# Mutating an antibody Fv against a peptidase domain-containing protein

The target is the peptidase S24/S26A/S26B/S26C domain-containing protein from the PVC group.

Target sequence: MGWVNEALEQLSAGQDAHIRPQGGSMRGRIESGDLVTLSPVDAREVKVDDVVLVQWQRSYLLHLVREIRGDEFLIGNNLGKINGWVKAQAVRGRVVSVVHDASVSPDSDFSTV

Starting Fv, numbered sequentially along each chain: VH: QVQLQESGPGLVKPSETLSLTCTVSGFSSSGYEDHWVRQAPGKGLEWLGVINSGGDTDYNTPFTSRLTISVDTSKNQFSLKLSSVTAADTAVYYCARRYGVNFDHWGQGTLVTVSS VL: EIVLTQSPDFQSVTPKEKVTITCRASQSFKLGVHWYQQKPDQSPKLLIKHADELLSGIPSRFSGSGSGTDFTLTINSLEAEDAATYYCQQALDIPLTFGQGTKLEIK

Co-folded model of the target and the binder:
Amino acid sequence: MGWVNEALEQLSAGQDAHIRPQGGSMRGRIESGDLVTLSPVDAREVKVDDVVLVQWQRSYLLHLVREIRGDEFLIGNNLGKINGWVKAQAVRGRVVSVVHDASVSPDSDFSTV
Amino acid sequence: QVQLQESGPGLVKPSETLSLTCTVSGFSSSGYEDHWVRQAPGKGLEWLGVINSGGDTDYNTPFTSRLTISVDTSKNQFSLKLSSVTAADTAVYYCARRYGVNFDHWGQGTLVTVSS
Amino acid sequence: EIVLTQSPDFQSVTPKEKVTITCRASQSFKLGVHWYQQKPDQSPKLLIKHADELLSGIPSRFSGSGSGTDFTLTINSLEAEDAATYYCQQALDIPLTFGQGTKLEIK
């Protein structure tokens, strides 16, 4: 909860955010504990196959953009499960790098805020 | 255009391992999933499993103990191994690639017969 | 697992007639089913995605409709080349599942 809010604040301010997502929904592209860099993105620049930080219902996910239809994106995981369509404003950032380095934790970088 | 072609033996003995390869040509992007689907003679389509470009897999529940899907990116190939086959595994086997939600690209299919 | 049940299993039809094939899902989902045509000795061919989006190059006599759990493929004026087996498919969740198929034959 805290790291998501910090990442969203950084992205809204036009800054990159660094996170270590947990879970297997993006395995084969992003492994649990990878260091992931998110950048702000204009929704009009989002392309199919981008991995985005996106609001789905009441949660935030790192998922693939599978289709684009006007101002809507179809999102899903990296193994064939589809969430559904989201509006462009649900996309909060785009993954620009993934590092398999377990020695760095994003939680340690926001202790003062 | 992406094209897929299945290859492998058309006849396999019971209790042995069915092994097929799908060769992919005409790559256009890296965010795809590759799937195996089969169709027993006169029957419908049955999804077997998926592999993504990073080599991670998921399998339909009845096949989790017998099925292995793998990828060889240097050869633009992905493969299927189904162990301990019986006559119930006789089918046309298709490889298919999924972009978005569609199977836009299917191989032509290869019949594998399991017979003594 | 989302089970898809098609109706009918088989239909013998006269050219130029309207044909309707139904697909019922075991649970509701908003993505909609996809419809495939498979002719003898050929791989499946995608006709319609997301219940009602006709793919480029597919004749306009094909249409799809439905939402929730009930979906329909319609061929408004059947032609001889439409003799095939038709499958609905859900691609929302794994295992990906197909309906059991509907075979259309020409009388």

Every structure here, and every gain, loss or tie, is computed rather than measured.

## Heavy-chain R98T

The heavy-chain R98T variant's predicted grip on the target is far looser than before. In CDR-H3, the arginine packs against target G80 and hydrogen-bonds to its backbone, despite lying near the positive charge of target R66. The threonine candidate cannot be placed reliably on the target. Arginine's reach probably outweighs the repulsion, and the starting design remains the current lead.

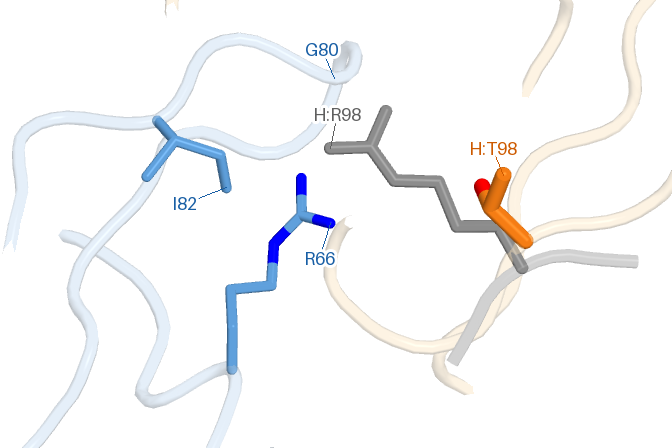
Heavy-chain R98T, with the old side chain in gray, the new one in orange, and target R66, G80 and I82 in blue. Dashes in these pictures mark polar contacts in a single prediction; the text follows the consensus of the predictions, so the two can differ.

## Light-chain H50R

When you put light-chain H50R into the binder, predicted affinity falls. This CDR-L2 histidine hydrogen-bonds to target E67 and rests against both E67 and W85. Arginine could complement the glutamate's charge, but its modelled position is too uncertain to interpret. A compact ring may fit here better than a long, flexible cation, and histidine stays.

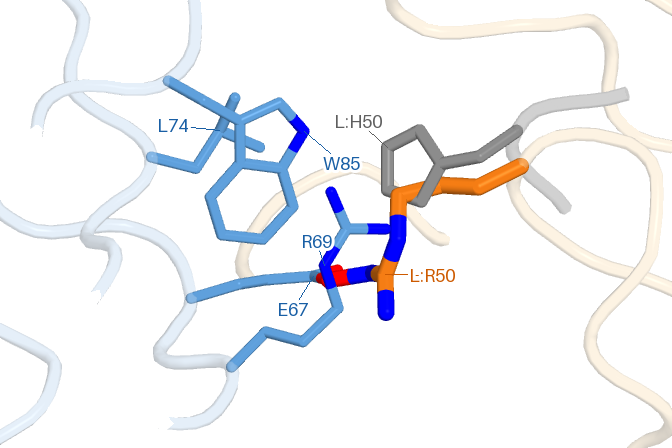
Light-chain H50R beside target E67, R69, L74 and W85.

## Heavy-chain N52G

Checked in silico, heavy-chain N52G looks like a downgrade. The CDR-H2 asparagine hydrogen-bonds to the backbone of target R27 and N78 and packs against N78 and L79. Glycine only grazes the latter pair.

Elsewhere, heavy-chain E33 loses its hydrogen bond to target G80, while the heavy-chain V101 backbone gains one to target E67. The asparagine is retained, and its value likely lies in bridging two target loops.

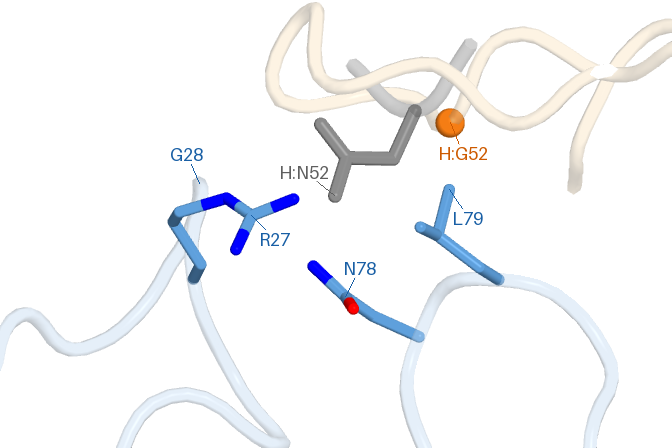
Heavy-chain N52G with target R27, G28, N78 and L79.

## Heavy-chain E33F

Provided heavy-chain E33F is present, the binder's hold is expected to tighten. The CDR-H1 glutamate forms a salt bridge with target R66 and a hydrogen bond to the G80 backbone. Phenylalanine trades both for packing against target L64, R66, N78 and L79, and the heavy-chain V101 backbone picks up a hydrogen bond to target E67.

With two leucines nearby, this patch seems to suit a nonpolar ring better than a charge that is costly to bury. This candidate becomes the current lead.

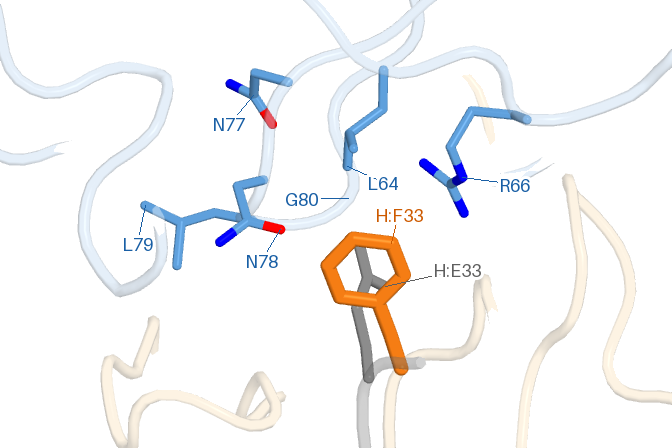
Heavy-chain E33F among target L64, R66, N77, N78, L79 and G80.

## Heavy-chain G31R+V101Y and light-chain D93E

With heavy-chain G31R+V101Y and light-chain D93E installed, the Fv is predicted to be a far inferior binder. In the current lead, heavy-chain G31 brushes target D49, and light-chain D93 lies against target K81. Heavy-chain V101 packs against target L74 and I82, besides its backbone bond to E67.

All three side chains grow, so crowding is plausible, but no dependable bound structure emerges and no single mutation can be blamed. None is kept.

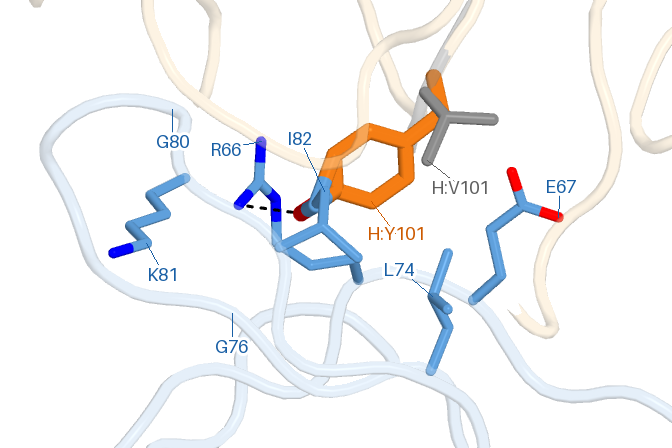
Heavy-chain V101Y near target R66, E67, L74 and I82.

## Heavy-chain G31T and light-chain L31T+A91S

The variant carrying heavy-chain G31T and light-chain L31T+A91S has a looser modelled grip than the current lead. Heavy-chain T31 adds hydrogen bonds to target R29 and D49 and packs against D49 and L64. In CDR-L1, however, light-chain T31 only skims target L74 and I82, where leucine packs. Light-chain residue 91 stays marginal either way.

Light-chain K49 also gains a salt bridge to target E67 as heavy-chain V101 loses its bond there. Lost hydrophobic packing may outweigh the additions, though the effects cannot be separated. The candidate is dropped.

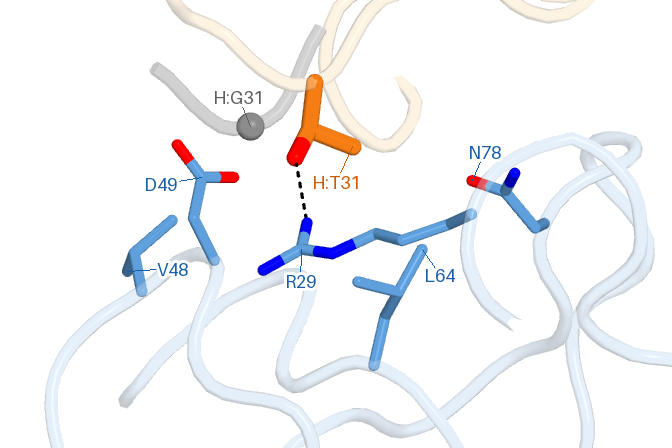
Heavy-chain G31T with target R29, V48, D49, L64 and N78.

## Heavy-chain R98Y+V101N and light-chain D93Y

When you put heavy-chain R98Y+V101N and light-chain D93Y into the binder, computed affinity falls sharply. These replace the arginine bonded to target G80, the valine against target L74 and I82, and the aspartate beside target K81. The new contacts cannot be assigned with confidence. The result echoes heavy-chain R98T, although a polar asparagine facing hydrophobic residues could also hurt. The current lead stands.

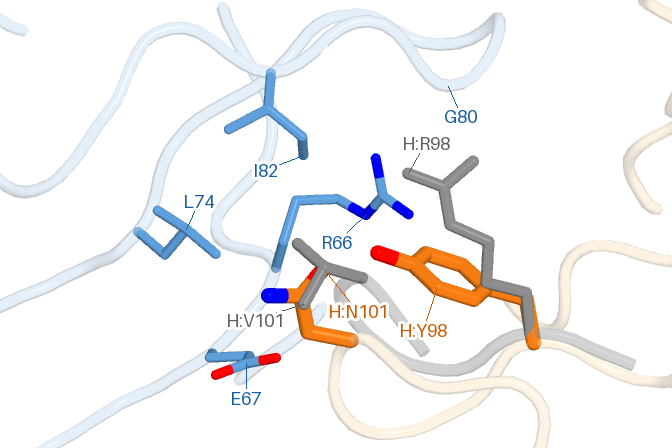
Heavy-chain R98Y+V101N, laid onto the earlier design's pose, with target R66, E67, L74, G80 and I82.

## Heavy-chain G100S

Evaluated in silico, heavy-chain G100S looks like an upgrade. The CDR-H3 glycine offers only a backbone hydrogen bond to target R66. Serine packs against target R66 and E67 and hydrogen-bonds to E67, a natural partner for a hydroxyl.

The surroundings adjust too. The backbones of heavy-chain G31 and Y99 now bond to target R66, while heavy-chain R98 escapes that residue's charge and settles against target G80. Heavy-chain V101 loses its bond to target E67. The benefit may therefore be partly indirect. Serine joins the current lead.

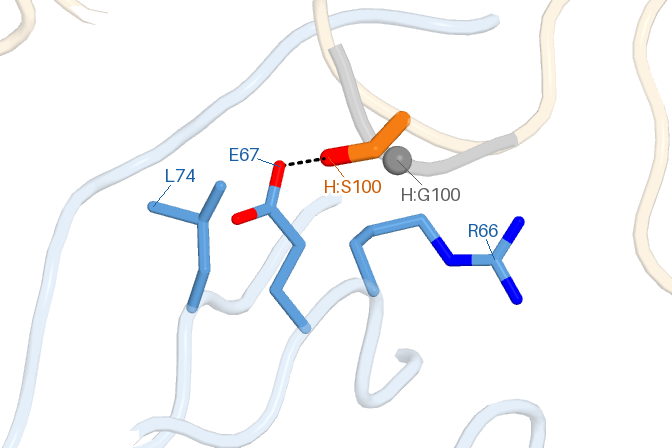
Heavy-chain G100S beside target R66, E67 and L74.

## Heavy-chain S30R+G31I+D56E

Provided heavy-chain S30R+G31I+D56E is present, the predicted hold tightens. At heavy-chain position 30, serine's hydrogen bond to target D49 becomes a salt bridge. The arginine also packs against target V48 and D49 and bonds to the R66 backbone, despite approaching that residue's like charge. Heavy-chain I31 keeps glycine's backbone bonds to target D49 and R66 and adds packing against R29, D49 and L64.

In CDR-H2, heavy-chain E56 preserves the salt bridge to target R27 and remains near the negative E31, but loses contact with G28. Fuller CDR-H1 packing could explain the gain, though no mutation is tested alone. All three are carried forward.

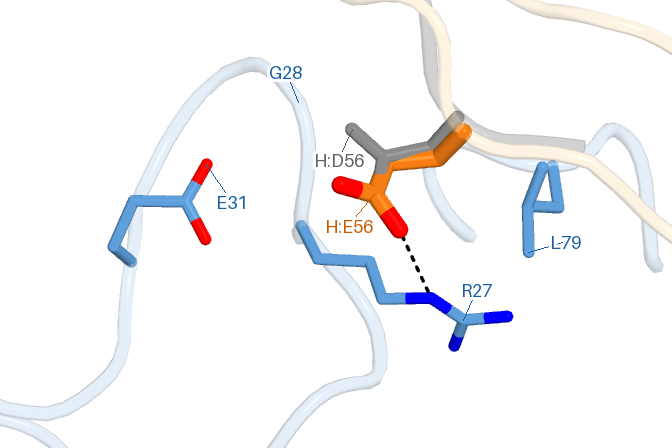
Heavy-chain D56E with target R27, G28, E31 and L79.

## Heavy-chain S29E+I31T+Y99E

With heavy-chain S29E+I31T+Y99E installed, the Fv is expected to prove an inferior binder. Heavy-chain residue 29 hardly reaches target D49 before or after. Heavy-chain T31 hydrogen-bonds to target R29 but gives up isoleucine's packing and backbone bond to target R66. Heavy-chain E99 likewise loses the backbone bond to that arginine.

Among other shifts, the heavy-chain S100 backbone gains a bond to target R66, but heavy-chain R98 again approaches its charge. Both candidates with heavy-chain T31 fare poorly, hinting that packing matters more here than added hydrogen bonds, though neither isolates it. The current lead is unchanged.

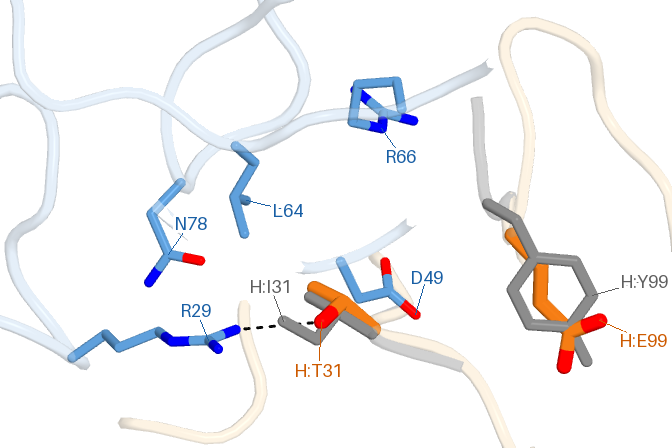
Heavy-chain I31T+Y99E with target R29, D49, L64, R66 and N78.

## Light-chain K49H+L92R+D93N

The light-chain K49H+L92R+D93N variant's computed grip is about as tight as before. Two salt bridges disappear, from light-chain framework residue K49 to target E67 and from light-chain D93 to target K81. Light-chain residue 92 remains peripheral, and heavy-chain V101 loses its packing against target I82. The contacts do not explain the tie, although salt bridges often contribute little when water competes for the charges. These mutations are not adopted.

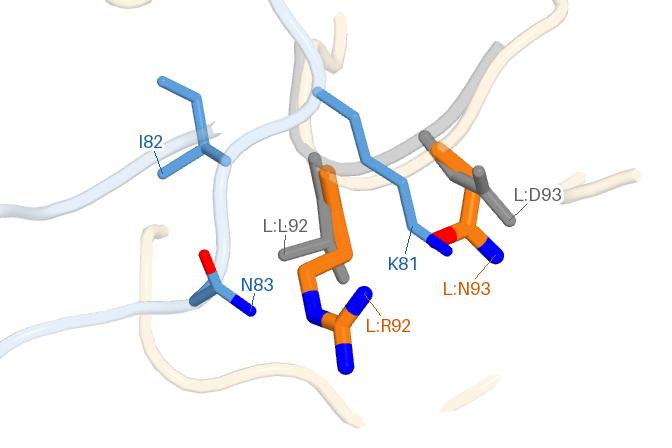
Light-chain L92R+D93N near target K81, I82 and N83.

## Heavy-chain S100Y

When you put heavy-chain S100Y into the binder, modelled affinity drops. Tyrosine still lies against target E67 and makes a backbone bond to target R66, but serine's hydrogen bond to E67 is gone.

Heavy-chain R30, I31 and R98 each give up a contact, while light-chain L92 and D93 gain packing. The bulky ring seems to disturb an arrangement that suits a small hydroxyl, and serine stays.

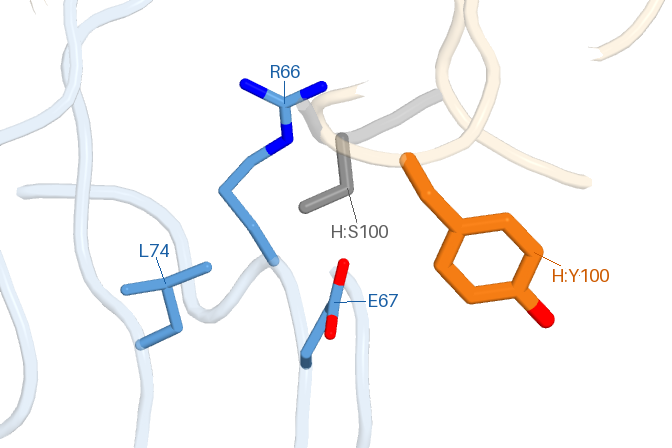
Heavy-chain S100Y beside target R66, E67 and L74.

## Light-chain G32N

Checked in silico, light-chain G32N looks like a wash. Neither residue at this CDR-L1 position touches the target consistently, which probably explains the indifference. Light-chain H50 loses its packing against target W85 without evident cost. The current lead keeps glycine.

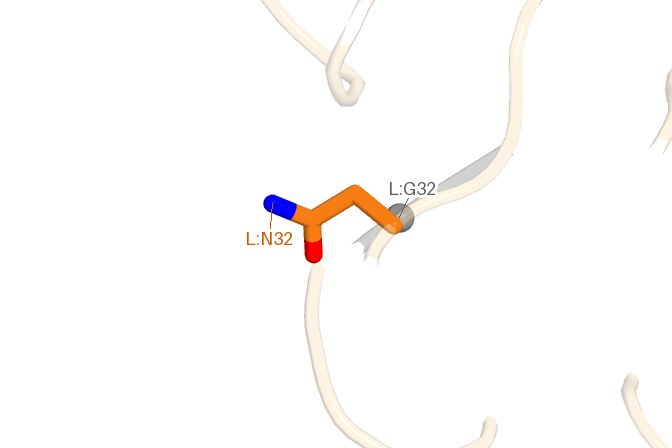
Light-chain G32N, with no target residue close enough to draw.

## Light-chain L92S

Provided light-chain L92S is the only change, the predicted hold stays about level. The CDR-L3 leucine merely brushes target K81, I82 and N83, and serine brushes the first two. Heavy-chain V101 again loses its packing against target I82. Together with the earlier arginine-containing candidate, this suggests a tolerant edge position. Leucine remains.

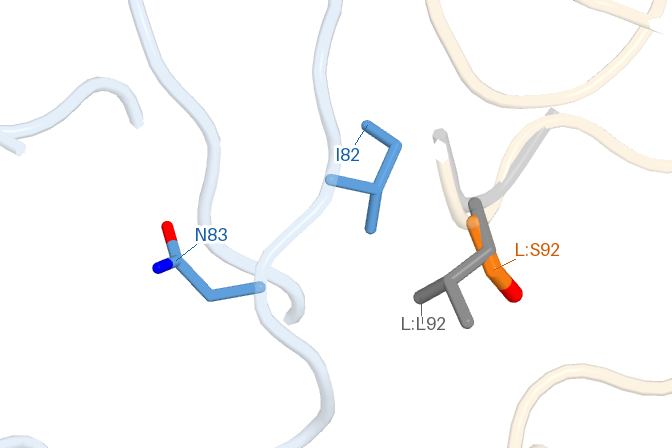
Light-chain L92S near target I82 and N83.

## Heavy-chain T57R

With heavy-chain T57R installed, the Fv is predicted to be a roughly equivalent binder. The CDR-H2 threonine makes only glancing contact with target R27 and L79, and arginine only with L79. The added charge apparently finds no partner, and the mutation is left out.

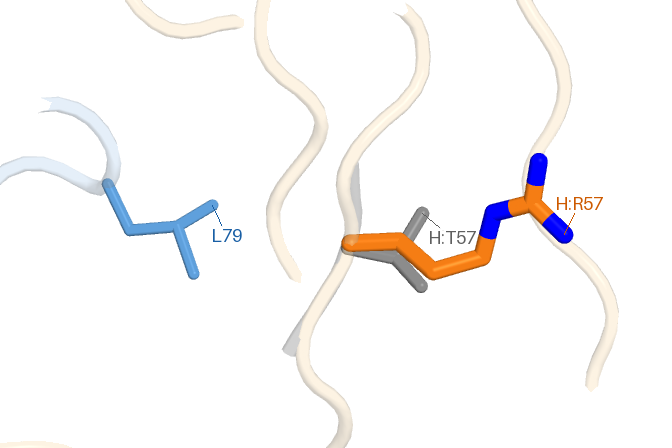
Heavy-chain T57R near target L79.

## The final design and what the predictions favor

The best design carries heavy-chain S30R+G31I+E33F+D56E+G100S and the original light chain. It is predicted to bind far better than the start, with a confidently modelled interface.

Final sequence: VH: QVQLQESGPGLVKPSETLSLTCTVSGFSSRIYFDHWVRQAPGKGLEWLGVINSGGETDYNTPFTSRLTISVDTSKNQFSLKLSSVTAADTAVYYCARRYSVNFDHWGQGTLVTVSS VL: EIVLTQSPDFQSVTPKEKVTITCRASQSFKLGVHWYQQKPDQSPKLLIKHADELLSGIPSRFSGSGSGTDFTLTINSLEAEDAATYYCQQALDIPLTFGQGTKLEIK

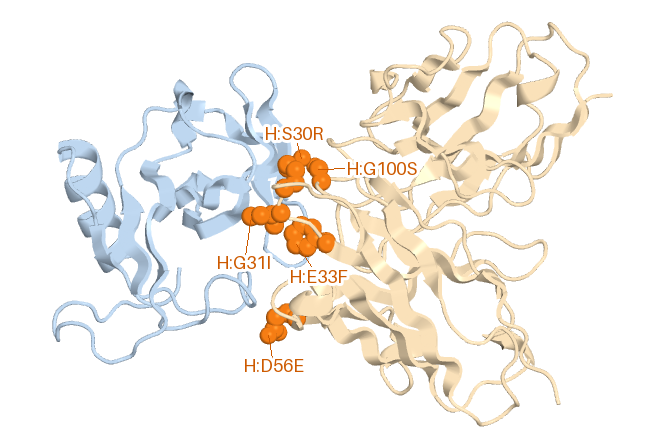
The final complex, with the target in pale blue, the binder in pale orange and the changed side chains as orange spheres.

The predictions favor an aromatic ring at heavy-chain 33, against target R66 and the N78–G80 loop, and a small hydrogen-bond donor at heavy-chain 100, facing target E67. Supported only as a group are a long cation at heavy-chain 30 for target D49, a branched hydrophobe at heavy-chain 31 for target L64, and glutamate at heavy-chain 56 for target R27.

They also favor keeping heavy-chain N52 and R98, which bond to the target's loop backbones, and light-chain H50 beside target E67. Less directly, they support nonpolar residues at heavy-chain 101 and light-chain 31, by the target's L74 and I82 patch.

The changes tried at heavy-chain 57 and light-chain 32, 49, 92 and 93 make little predicted difference. The computed results argue against shortening the side chains that reach the target's backbone, placing a bulky ring at heavy-chain 100, or assuming that a complementary charge will beat a good fit.